# Changing a minibinder at the surface of GreA

The starting design is a helical minibinder of 66 residues, set against transcription elongation factor GreA from the Microgenomates group. All structures and effects on binding described here are computed, not measured.

Target sequence: MIMNAKNFDNQVRLITKEGFENLRKKLLKLEDKRPYLVDRLEHARSMGDLAENSEYHSAKEDLEFLDRQIDESREAITHLRVAQNRNDHSRVLLGCRVKVVADDGKQIVFMIVGDYESDPLKGKISYSSPLGKALFEKRVGDKAMVKTPNGIVHYKILAIN

Starting binder: MEEKIKKLIQKAIEWLDFYSGSPNRKTLRKKMIGLKDGKDYREELKKFSEEELRELIFLLQKAAKN

The binder's first helix supplies most of the interface. Its F18 rests against target P130, L131, V146, T148 and P149, while its W15 covers target T148, P149 and N150. Binder Y19 meets target P120, I125 and L131, and its backbone hydrogen-bonds to target S126 and S129. From helix 4, binder L60 reaches target P120 and L121.

Each trial alters the baseline, meaning the best design so far.

## Trial 1: F18I, Y19Q, L60A

How do F18I, Y19Q and L60A alter recognition of the target?

Prediction: Recognition worsens greatly, and the baseline stays.

The variant cannot be placed reliably. Removing two aromatic rings and shortening a leucine probably strips away nonpolar packing, though no single change can be blamed.

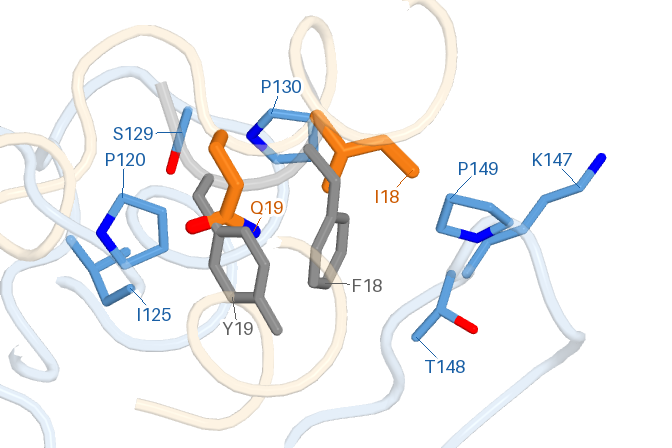
F18I and Y19Q overlaid on the earlier pose, with old side chains gray, new ones orange, and target P120, I125, S129, P130, K147, T148 and P149 blue. Only one of the repeated predictions is pictured each time, with dashes for its possible hydrogen bonds; the description keeps to bonds found in a majority of the models.

## Trial 2: R25N

What is R25N likely to do to binding?

Prediction: It likely enhances binding, and R25N joins the baseline.

This loop arginine has no stable partner, whereas asparagine lies against target D115. The binder shifts: its K11 hydrogen-bonds to the target P149 backbone, and its L28 and M32 reach target P120 and L121, although its Y19 loses its backbone bonds. The shorter side chain may let the loop settle closer.

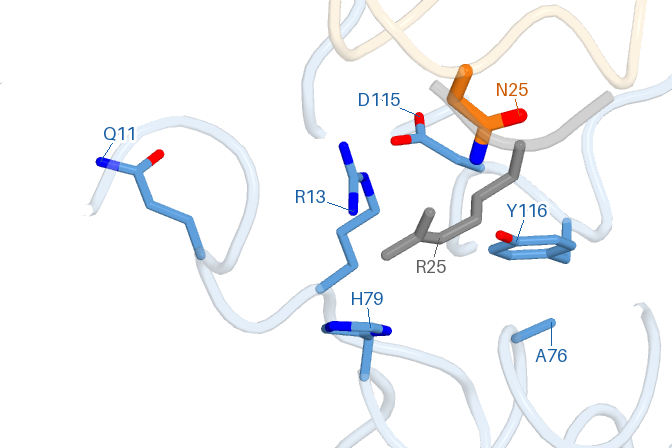
R25N with target Q11, R13, A76, H79, D115 and Y116.

## Trial 3: E14I, T27S, L60T

Would E14I, T27S and L60T weaken binding, as a colleague supposes?

Prediction: Yes, severely, so none is kept.

In the baseline, binder E14 touches target P149, binder T27 meets target Y116, and binder L60 grazes target P120 and L121. No dependable arrangement emerges for the variant, leaving the cause unresolved.

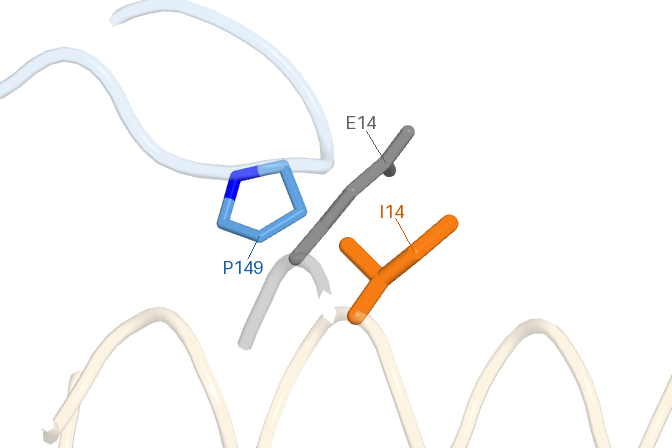
E14I with target P149.

## Trial 4: Y19L, G34A, K65G

If the binder carried Y19L, G34A and K65G, would binding strengthen?

Prediction: No, it would stay about the same, and the baseline holds.

Leucine preserves the tyrosine's contacts with target P120 and I125, suggesting that a branched nonpolar group can serve here. Binder position 34 remains unengaged, while K65G gives up contact with target V153. The pose shifts, trading other contacts.

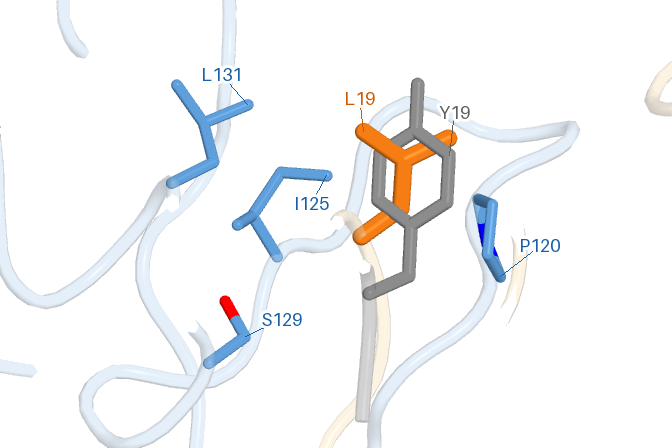
Y19L with target P120, I125, S129 and L131.

## Trial 5: P23K

Does P23K make the binder stick better?

Prediction: No, binding stays roughly level, and the change is set aside.

The loop proline has no lasting contact, and lysine only brushes target Q11 and R13, apparently too lightly to matter.

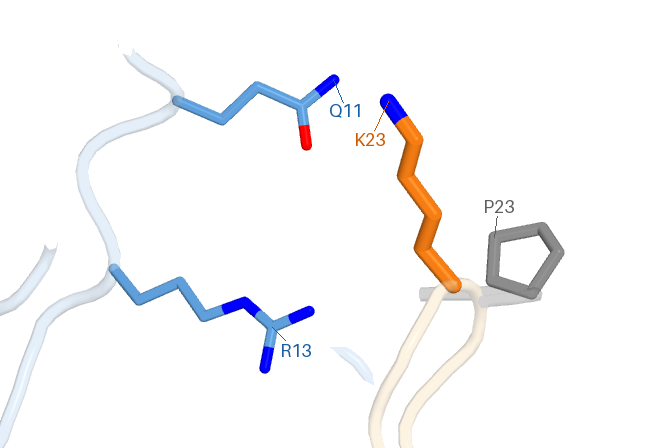
P23K with target Q11 and R13.

## Trial 6: Y19M

How does Y19M alter recognition?

Prediction: Recognition worsens, so tyrosine stays.

Methionine keeps contact with target P120 and I125, adds L131, and restores backbone bonds to target S126 and S129. Elsewhere, binder K11, L59 and Q61 lose contacts. Since leucine is tolerated in trial 4, methionine's flexibility may matter more than the missing ring, but the contacts do not settle this.

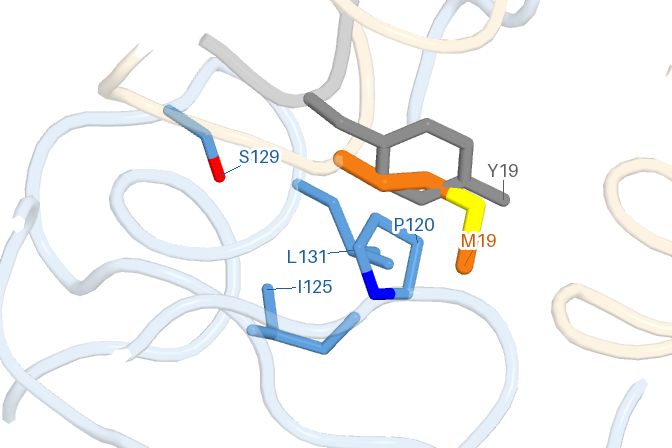
Y19M with target P120, I125, S129 and L131.

## Trial 7: F18M

What is F18M likely to do to binding?

Prediction: It likely diminishes binding sharply, and phenylalanine is retained.

Methionine still reaches target P130, L131, V146 and T148 but loses P149, as does binder K11. New backbone hydrogen bonds fail to compensate. This isolated change suggests that the largely nonpolar patch suits a broad, rigid ring.

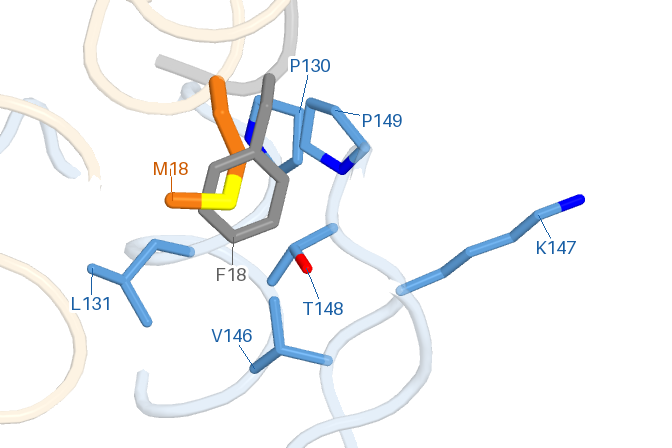
F18M with target P130, L131, V146, K147, T148 and P149.

## Trial 8: D17Q, F18Q, S22A

Would D17Q, F18Q and S22A reduce binding, as a colleague thinks?

Prediction: Yes, by a wide margin, and all are dropped.

The variant finds no reliable placement. F18Q offers a polar amide to a nonpolar patch, S22A removes the hydroxyl from a residue bonded to target R13, and D17Q alters one that skims target P130. Trial 7 makes the lost ring the leading suspect.

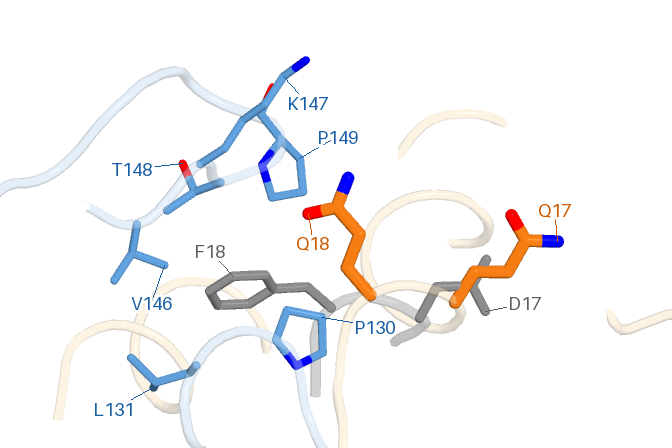
F18Q and D17Q overlaid on the earlier pose, with target P130, L131, V146, K147, T148 and P149.

## Trial 9: P23K, R54K, E55L

With P23K, R54K and E55L, would binding get stronger?

Prediction: Yes, it would, and all three enter the baseline.

None of the old residues engages the target steadily. In a shifted pose, binder L55 rests on target P120, binder K54 grazes target L121, and binder K23 lies against target R13 despite their like charges. Binder W15 and F18 gain hydrogen bonds. Leucine against proline is a plausible nonpolar gain, and P23K alone does little, but the credit belongs to the combination.

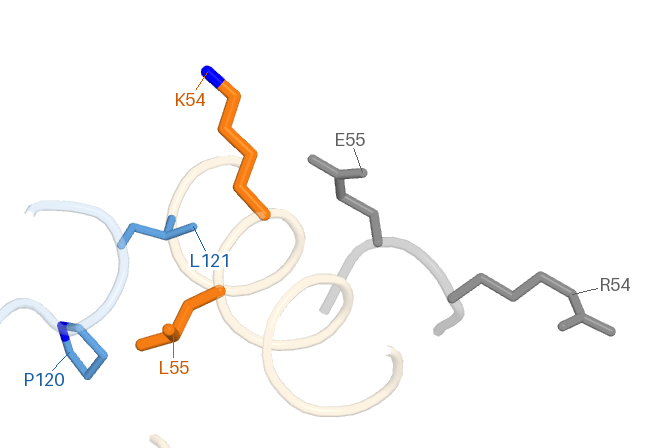
E55L and R54K with target P120 and L121, the old binder overlaid on the new pose.

## Trial 10: G21V, K23R, K65E

Do G21V, K23R and K65E make the binder stick better?

Prediction: No, binding becomes much worse, and the baseline stands.

All three loop residues change partners. Valine meets target P120, arginine leaves target R13 for a salt bridge with E72, and glutamate bonds to target T148 in place of N150. However, the binder moves, and its W15 and F18 lose hydrogen bonds, which may outweigh those gains.

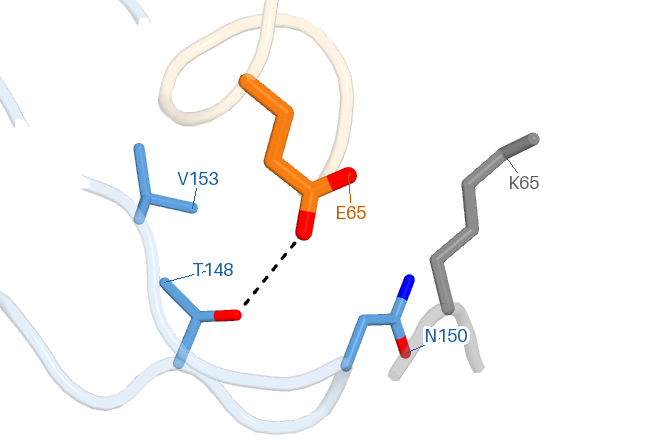
K65E with target T148, N150 and V153, the old binder overlaid on the new pose.

## Trial 11: N24G

How does N24G alter recognition?

Prediction: Recognition improves, and N24G is carried forward.

Asparagine hydrogen-bonds to target D115, which glycine hardly reaches. In exchange, binder K23 gains contact with target D115, and binder K11 engages target P149 and N150. Glycine's backbone freedom may let the loop position its neighbours better.

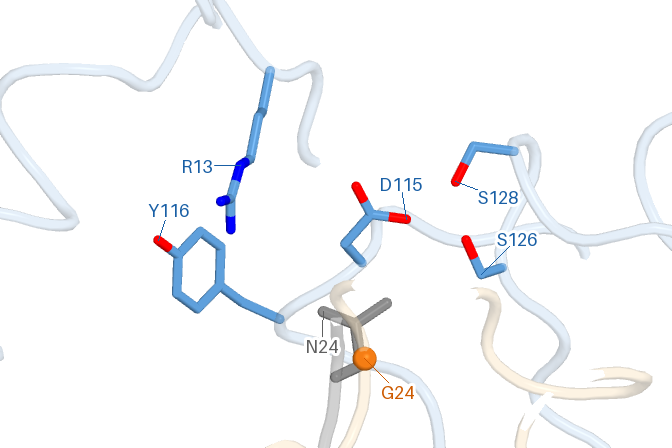
N24G with target R13, D115, Y116, S126 and S128.

## Trial 12: S22P, S49T, K65G

What are S22P, S49T and K65G likely to do to binding?

Prediction: Likely little, so the baseline is unchanged.

Binder loop positions 22 and 49 lack steady partners before and after, and position 65 still just skims target N150. Binder K11 loses its contacts without evident cost.

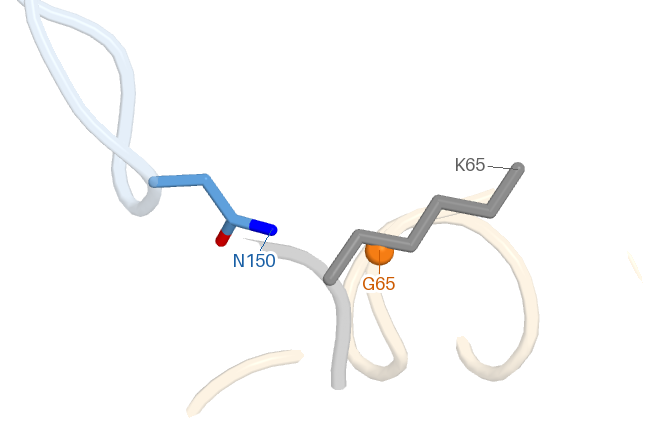
K65G with target N150.

## Trial 13: T27D

Would T27D weaken binding, as a colleague supposes?

Prediction: No, binding is comparable, and threonine stays.

This helix 2 threonine has no regular partner in the baseline. Aspartate comes near the similarly negative target E72, but any repulsion seems mild.

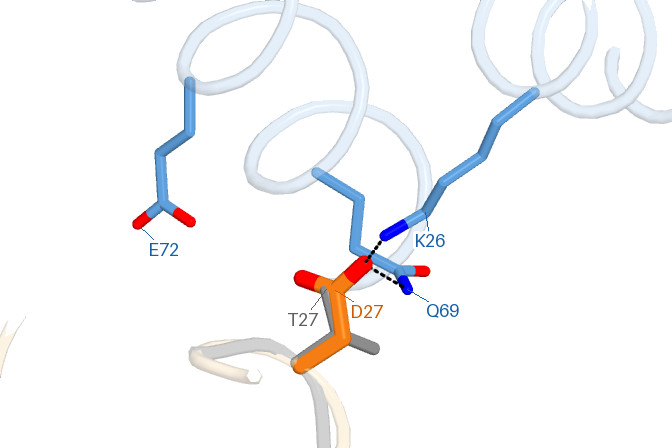
T27D with target K26, Q69 and E72, the old binder overlaid on the new pose.

## Trial 14: D17L, S20Q, N25L

If the binder carried D17L, S20Q and N25L, would binding strengthen?

Prediction: No, it would weaken greatly, and the changes are discarded.

Binder position 17 remains marginal, while binder Q20 keeps serine's bond to target S118 and adds contact with P120. N25L forfeits a hydrogen bond to the target S118 backbone, and binder L55 leaves target P120 as the pose shifts. Either loss could contribute.

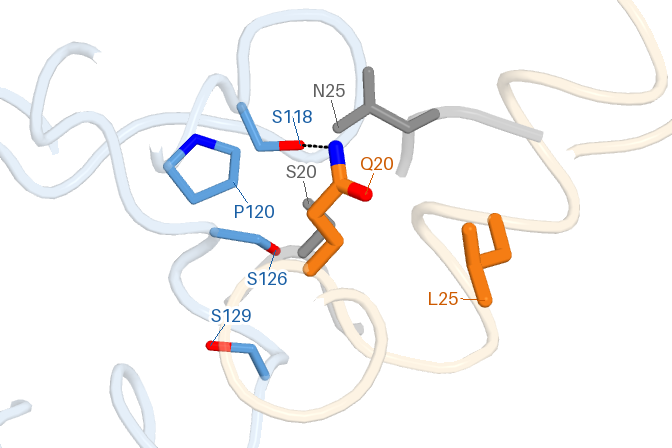
S20Q and N25L with target S118, P120, S126 and S129.

## Trial 15: G34A

Does G34A make the binder stick better?

Prediction: No, binding stays roughly where it is, as does the baseline.

Alanine generally suits a helix better than glycine, but neither steadily touches the target from this spot in helix 2.

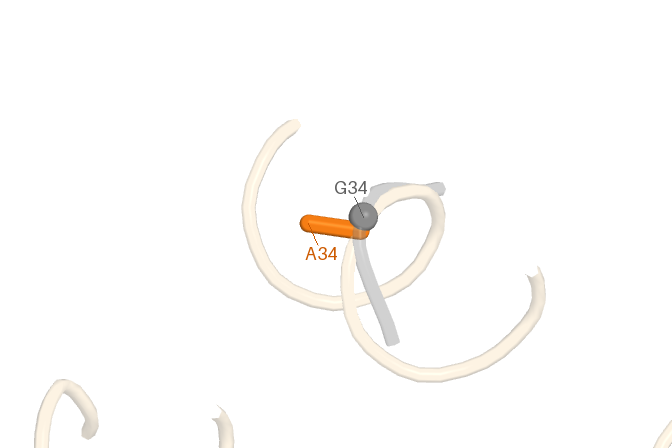
G34A, with no target residue near enough to draw.

## Trial 16: K6R, K23I, N66Q

How do K6R, K23I and N66Q alter recognition?

Prediction: Recognition worsens greatly, so none is adopted.

Binder position 6 stays off the interface, and position 66 makes only glancing contacts. K23I keeps contact with target R13 but loses D115. The pose shifts, breaking binder N25's bond to target S118 and parting binder L55 from target P120. Losing a positive charge beside an aspartate may contribute, though that change is not tested alone.

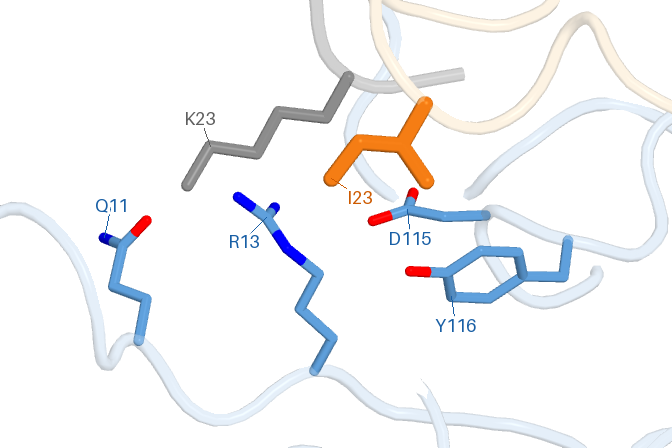
K23I with target Q11, R13, D115 and Y116.

## The design with P23K, N24G, R25N, R54K and E55L

The best design comes from trial 11 and is predicted to bind far better than the start, with a confidently modelled interface.

Final binder: MEEKIKKLIQKAIEWLDFYSGSKGNKTLRKKMIGLKDGKDYREELKKFSEEELKLLIFLLQKAAKN

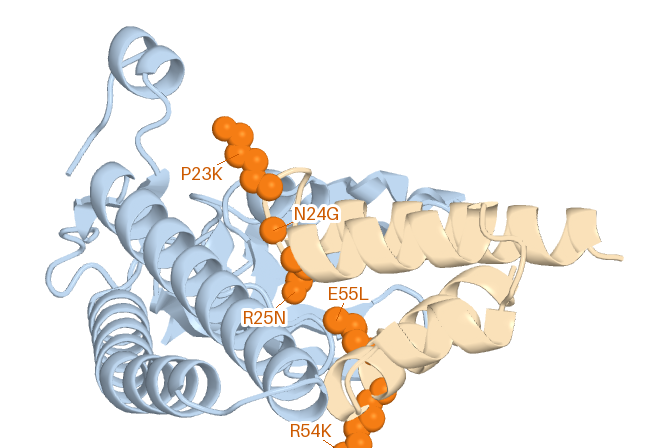
The whole final complex, with the target pale blue, the binder pale orange, and side chains that differ from the start as orange spheres.

## What this target wants from a binder

The predictions favor a nonpolar core on binder helix 1. The clearest preference is for phenylalanine at 18, against target P130, L131, V146, T148 and P149. Tyrosine at 19 suits target P120 and I125, with leucine apparently tolerated. Binder W15 and K11 meet target P149 and N150, though neither is varied.

In the following binder loop, they favor glycine at 24 and asparagine at 25, which joins binder S20 in hydrogen-bonding to target S118. Lysine at 23 fits beside target D115, although it brings no benefit alone. On helix 4, nonpolar binder L55 and F58 cover target P120 and L121.

The predictions argue against methionine at binder position 18 or 19, and against combinations that remove the ring at 18 or gain peripheral contacts while disturbing the hydrogen bonds of helix 1 and its adjoining loop.